Researcher: A leucine on a target loop offers a greasy foothold in a site rich in charged residues. The target is an LppA family lipoprotein from Nocardia, and the binder is a helical minibinder of 83 residues.

Target sequence: MDDPDHPVTKDEIAHAEAKMRELPSVEATERQLAAIIRQIADAAKTAAPALDWRTDANRGQSKLGCPSPYLETDGVSMTTDALVSSVPIADSEWAGVLNIARDIAARNGITSLTVRADVPGRHDVVLHSPDNGNEIKLGTYKAALITGSTGCRYREEDLRQQPGN

Starting binder: MSREFKEKLNELQKMIKEFQDVYELYFLYPSDELKERLREILEKIEELFGEGFAPSFGVGEDEDAEDFAKAINELRELEKKIN

Co-folded model of the target and the binder:
Amino acid sequence: MDDPDHPVTKDEIAHAEAKMRELPSVEATERQLAAIIRQIADAAKTAAPALDWRTDANRGQSKLGCPSPYLETDGVSMTTDALVSSVPIADSEWAGVLNIARDIAARNGITSLTVRADVPGRHDVVLHSPDNGNEIKLGTYKAALITGSTGCRYREEDLRQQPGN
Amino acid sequence: MSREFKEKLNELQKMIKEFQDVYELYFLYPSDELKERLREILEKIEELFGEGFAPSFGVGEDEDAEDFAKAINELRELEKKIN
């Protein structure tokens, strides 16, 4: 209980379930993320006019289970379709695009940044919310990519039906 | 749901996530190495799903198994697009 490496307890499961009941459904969250990444993609063209975003579907209507502590819950996660540009974001354009993405994400509560790569020609970041893991990935090398992934959420139908116990 | 089934769900979830992460990397820097890695991950996913879930899938009312089957089919389609 006082060490994240310990087995998941019933109290931790109940806490995770309570947290998810306070949050929007996975479907609503995915729709919000899809809209946010579209807004970022469109606004990014002001800093990088050659970007040619297209949607690359990498999910259908799939909902996947979640890692612990949510594995023992009915919570699920979704990933948005990717927005892909065959034209990458140039080094001279990256800071502008990143600032646009951070500003838009922050207006939507997605305020933290993790840098995964930042070298000439290759930049890759994750913008994430501080609670239960909504993420926007933004990267560039030989192409550019934006995708969103929900944290662990209940399905809409599960939120409409409270647990009987 | 048995303990053994839950452990296989967790392993399958981790492997699907790994596929998705590598697929996103493939957008950024396409390579034959990443294509091979994607094929390898999908083969392992399909092996694990067949060993652990296909009989449970036939019992039919486990929404998680059906969601995983749909997700795996989507991964197959993604892999076809790049190979």

Modeller: That is the target's Leu64, met by binder Gln13, Ile16 and Phe68. Every structure and change in binding here is computed, not measured.

Researcher: Is the binder with Glu77Phe worse at binding than the starting design?

Modeller: Yes, it is predicted to be worse. Binder Glu77, on helix 3, has no steady target contact, and with phenylalanine no reliable pose emerges. The contacts don't explain the loss.

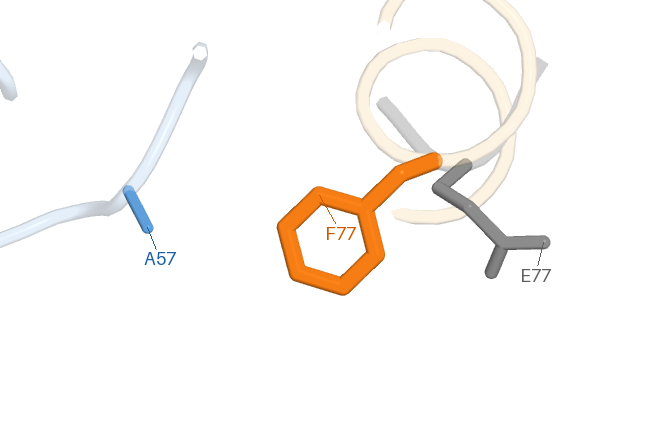
Glu77Phe overlaid on the earlier pose near target Ala57, with the old side chain gray, the new one orange and the target blue. In every panel, a dashed line is a polar contact in that particular model; a bond that most other predictions lack is treated as absent in the text.

Researcher: How would you characterise the outcome of Leu28Ser?

Modeller: Predicted binding is badly impaired. Binder Leu28, ending helix 1, rests against target Gly139, Thr140 and Ala144 and shares a backbone hydrogen bond with Lys142. The candidate has no dependable pose; serine is probably too small and polar to replace that packing.

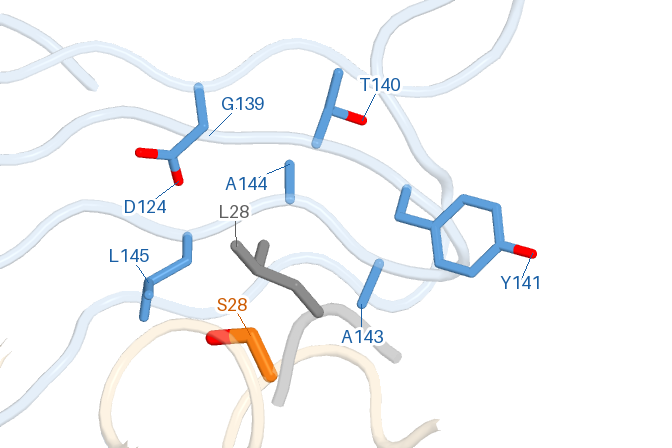
Leu28Ser beside target Gly139, Thr140 and Ala144.

Researcher: Is the combination of Tyr23Trp, Glu24Gln and Asp67Leu a gain, a loss or neutral?

Modeller: A large predicted loss. Binder Tyr23 lies against target Asn58, while binder Glu24 and Asp67 form salt bridges with target Lys137 and Arg155, respectively. Removing both charges may be why no clear pose remains, but no swap can be blamed alone.

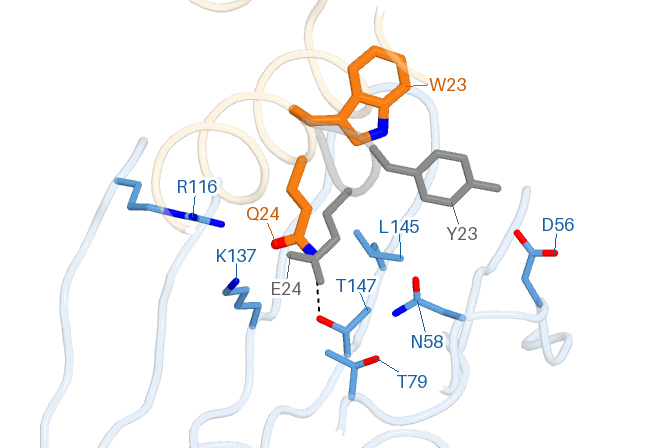
Glu24Gln and Tyr23Trp with target Asn58, Lys137 and Leu145.

Researcher: Suppose I claim Gln13Ala beats the running best. Do you agree?

Modeller: I disagree; it is expected to bind worse. Binder Gln13, on helix 1, touches target Leu64 and Gly65 and hydrogen bonds to the Gly65 backbone. Alanine's side chain cannot make that bond, which may explain why its placement is uncertain.

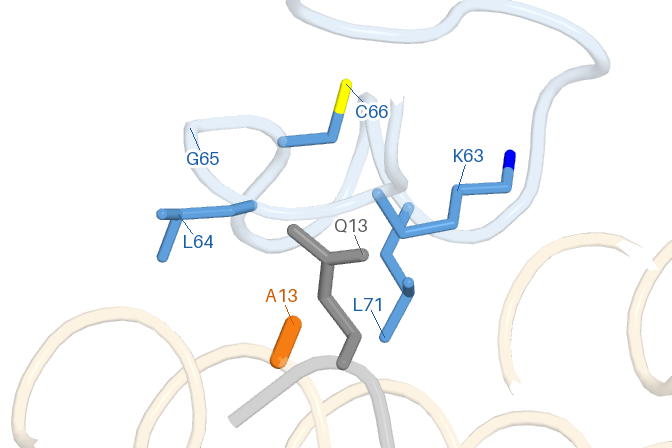
Gln13Ala beside target Leu64 and Gly65.

Researcher: Do Ile16Phe, Leu28Met and Lys70Arg together make a better binder?

Modeller: No, predicted binding is about the same, so they are not kept. Binder Phe16 meets target Leu64 as isoleucine does. Binder Met28 retains target Gly139, Thr140 and the Lys142 backbone bond, trading Ala144 for Leu145. Binder position 70 goes from no steady contact to grazing target Ser62. Similar greasy side chains seem to do similar work.

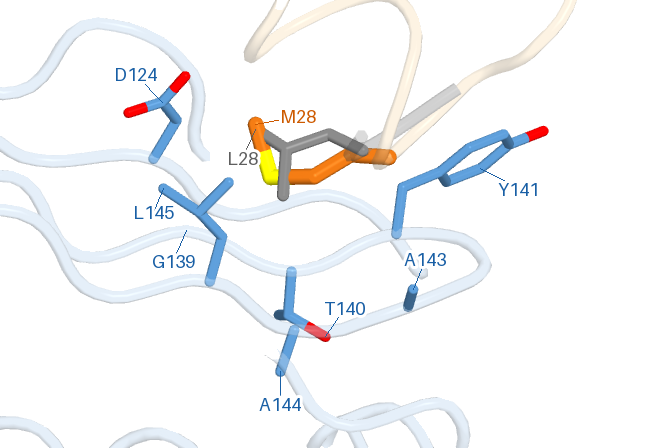
Leu28Met with target Gly139, Thr140 and Leu145.

Researcher: Is the candidate with Asp21Lys, Glu24Asp and Lys81Arg worse than the running best?

Modeller: Yes, far worse in the prediction. Binder Asp21 and Glu24 both pair with target Lys137, and binder Lys81 with target Asp56. Reversing one charge and shortening the other acid could undo the Lys137 pairing, though the swaps come together and leave no trustworthy pose.

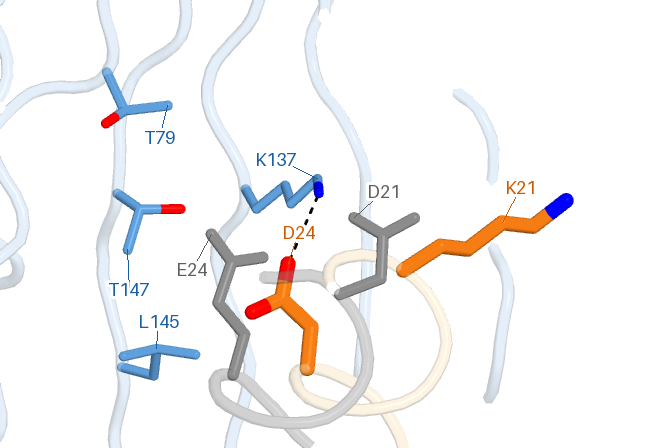
Glu24Asp and Asp21Lys near target Lys137, Leu145 and Thr147.

Researcher: Characterise the outcome of Lys replacing the binder's leucine in Leu28Lys.

Modeller: Severely impaired binding is predicted, with no settled pose. Lysine has the length serine lacks, but brings a charge to where leucine covers target Gly139, Thr140 and Ala144. Both results suggest this spot needs nonpolar bulk.

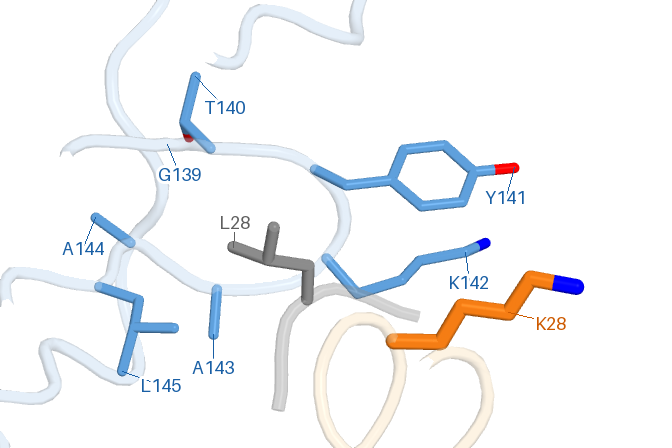
Leu28Lys among target Gly139, Thr140, Lys142 and Ala144.

Researcher: Label Gln13Val with Tyr23Arg and Leu28Phe: gain, loss or neutral?

Modeller: A large modelled loss, without a reliable pose. Valine cannot supply glutamine's bond to target Gly65, arginine replaces the ring against target Asn58, and phenylalanine may fit leucine's niche poorly. Their effects can't be separated.

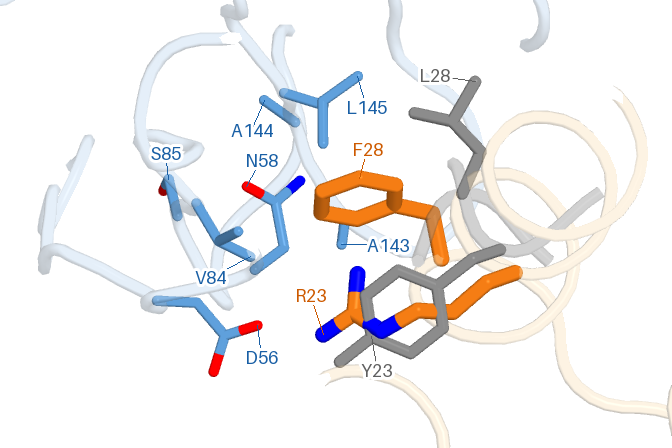
Leu28Phe and Tyr23Arg overlaid on the earlier pose, with target Asn58, Val84 and Ala144.

Researcher: The claim is that Gln13His binds better than the running best. Agree or disagree?

Modeller: Disagree; predicted binding is about equal, and glutamine stays. Histidine keeps the hydrogen bond to target Gly65 and touches Pro67 instead of Leu64. Set beside alanine, it suggests that the bond is what counts here.

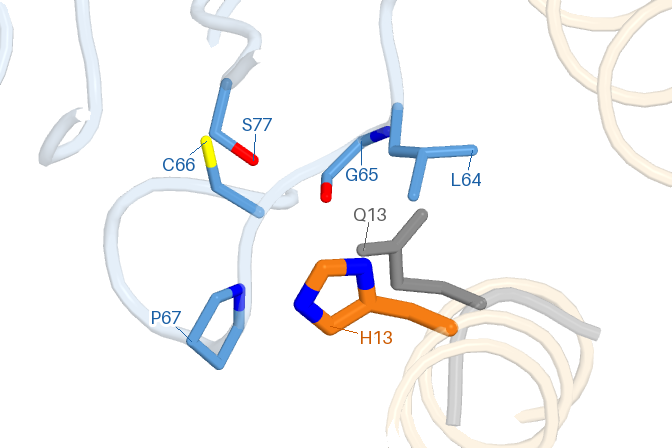
Gln13His with target Leu64, Gly65 and Pro67.

Researcher: Does Glu24Asn make this a better binder?

Modeller: Yes, it is predicted to, and it becomes the running best. Binder Glu24, on helix 1, pairs with target Lys137 and lies against Leu145 and Thr147. Asparagine keeps only Leu145 of these, but hydrogen bonds to target Arg59. Binder Phe27 and Leu28 also reach target Ala143, while binder Tyr29 loses its bond to target Arg122. The short amide may seat the helix better, with binder Asp21 still serving the target lysine.

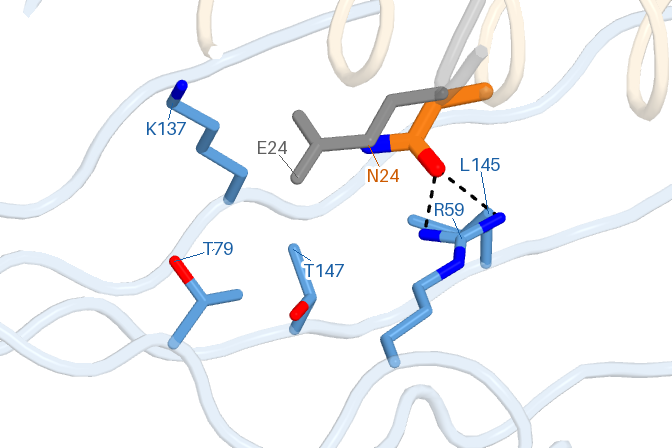
Glu24Asn with target Arg59, Lys137 and Leu145.

Researcher: Is Tyr23Glu worse at binding than this running best?

Modeller: Yes, it is computed to be far worse. Binder Tyr23 now leans on target Arg59. Glutamate could in principle pair with arginine, yet gives no convincing pose. Perhaps the ring's packing matters more, or nearby target Asp56 repels the acid.

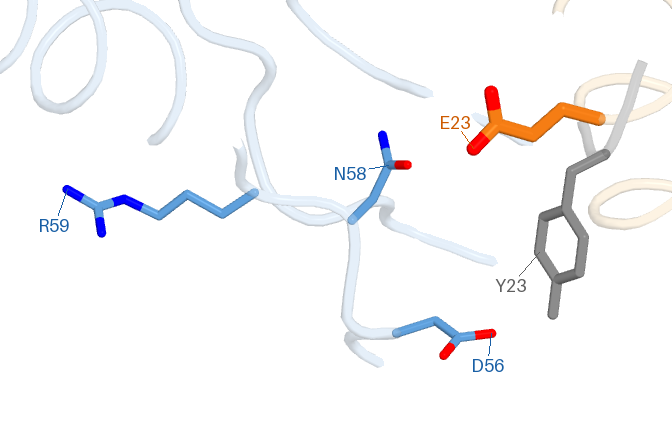
Tyr23Glu near target Asp56, Asn58 and Arg59.

Researcher: Describe the outcome of Asn24Tyr, Leu25Glu and Lys81Tyr together.

Modeller: Greatly impaired binding is expected. In the running best, binder Asn24 bonds to target Arg59, binder Leu25 brushes target Arg122, and binder Lys81 pairs with target Asp56. The candidate can't be placed reliably; crowding at position 24 and the lost salt bridge are both plausible causes.

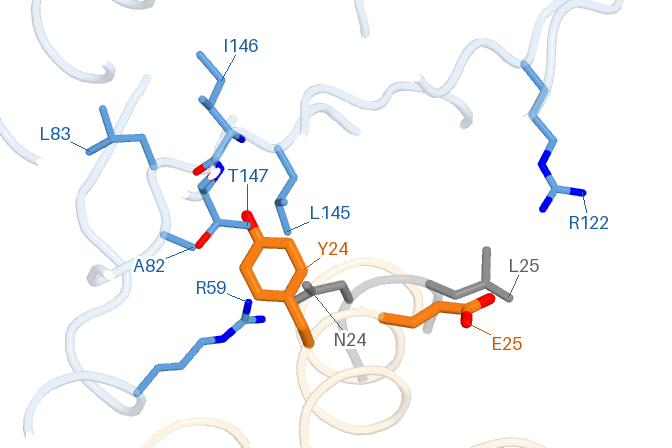
Asn24Tyr and Leu25Glu overlaid on the earlier pose, near target Arg59, Arg122 and Leu145.

Researcher: Gain, loss or neutral for Lys17Arg?

Modeller: Neutral in the prediction, so the running best stands. Binder Lys17, on helix 1, only skims target Ser77, whereas arginine reaches target Leu64 and hydrogen bonds to the Gly65 backbone. Binder Lys81 meanwhile loses touch with target Asn58. New contacts need not bring a net gain.

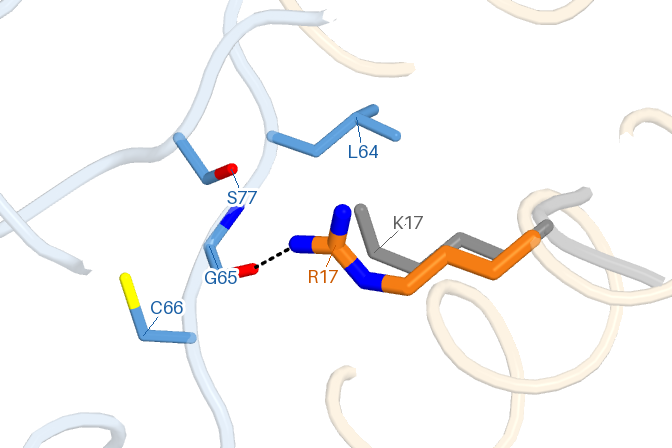
Lys17Arg with target Leu64, Gly65 and Ser77.

Researcher: Suppose Asn24Arg, Leu25Tyr and Lys81Ile together are said to beat the running best. Do you agree?

Modeller: I disagree; modelled binding is far worse, with no firm pose. Arginine puts a positive charge where asparagine bonds to target Arg59, tyrosine enlarges a marginal contact residue, and isoleucine cannot pair with target Asp56. Any of these could contribute.

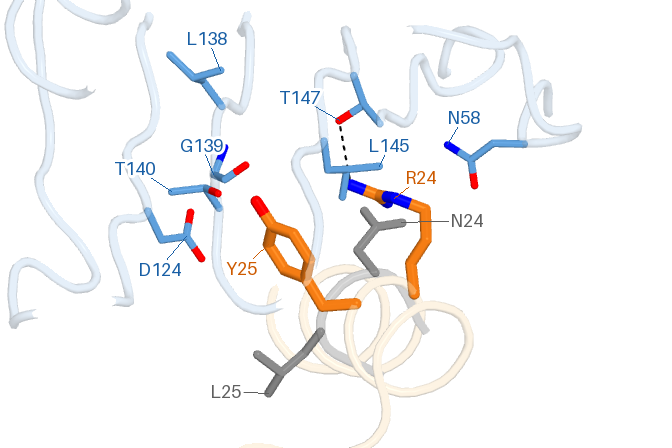
Asn24Arg and Leu25Tyr with target Asn58, Asp124 and Leu145.

Researcher: Does Phe27Leu make the binder better?

Modeller: Yes, predicted binding improves, and the swap is carried forward. Binder Phe27, late in helix 1, sits against target Val84 and Ala143; leucine sits against Asp56. Binder Tyr23 gains a hydrogen bond to that aspartate, and binder Leu28 exchanges packing for a backbone bond with target Ala143. The smaller side chain may let its neighbours settle closer.

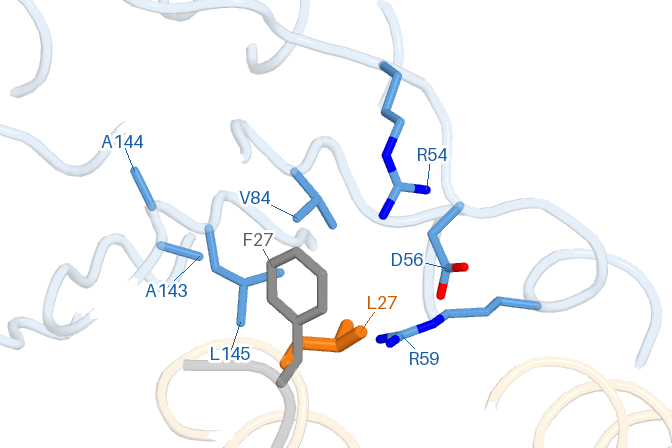
Phe27Leu with target Asp56, Val84 and Ala143.

Researcher: Is the candidate with Lys17Arg, Asp21Glu and Glu63Arg worse than the running best?

Modeller: No, it is predicted to bind better, and all three are kept. Binder position 17 goes from grazing target Pro67 to engaging Leu64 and the Gly65 backbone. The longer binder Glu21 pairs with target Arg116 as well as Lys137. On helix 3, binder Glu63 pairs with target Arg155 but lies near the like-charged Glu157; arginine bridges to target Glu157 and Asp158, at the price of a like charge beside Arg155. Better charge matching may explain the gain, but no single swap earns the credit.

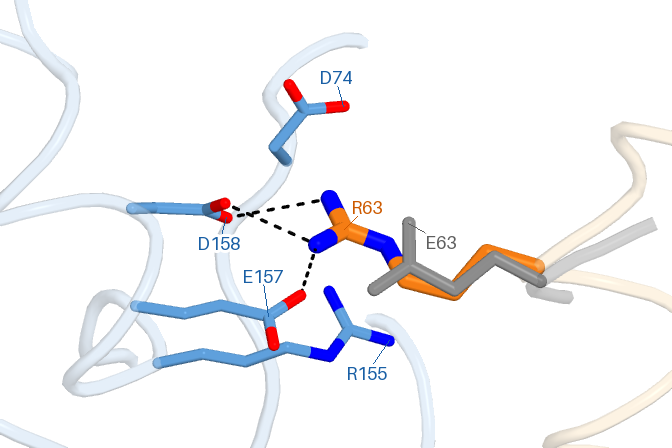
Glu63Arg with target Arg155, Glu157 and Asp158.

Researcher: Which design is best overall?

Modeller: The one carrying Lys17Arg, Asp21Glu, Glu24Asn, Phe27Leu and Glu63Arg. It is predicted to bind far better than the start, with a confidently modelled interface.

Its sequence: MSREFKEKLNELQKMIREFQEVYNLYLLYPSDELKERLREILEKIEELFGEGFAPSFGVGEDRDAEDFAKAINELRELEKKIN

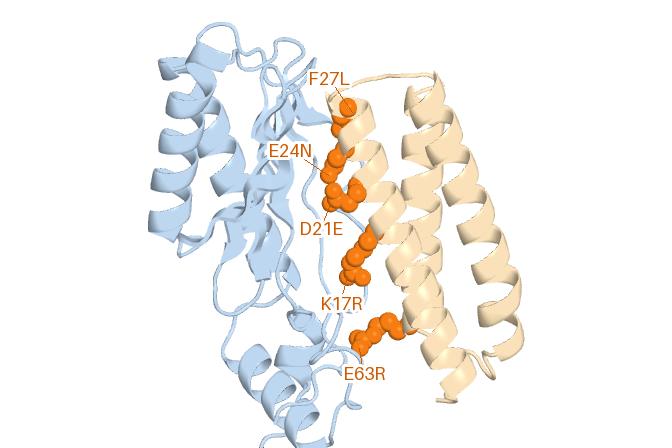
The final complex, with the target pale blue, the binder pale orange and side chains changed from the start as orange spheres.

Researcher: What does this target want from a binder?

Modeller: On binder helix 1, the predictions favor leucine or perhaps methionine at 28, leucine over phenylalanine at 27, and Tyr23 and Asn24 facing target Asp56 and Arg59. They favor a hydrogen-bonding side chain at binder position 13 for target Gly65, with greasy binder residues 16 and 68 covering target Leu64.

The favored design also matches charges: binder Glu21 to target Arg116 and Lys137, binder Arg63 to target Glu157 and Asp158, binder Asp67 to target Arg155, and binder Lys81 to target Asp56. Support for those comes only from combined swaps. In the binder, the predictions argue most clearly against serine or lysine at 28 and glutamate at 23, and also against alanine at 13 and phenylalanine at 77.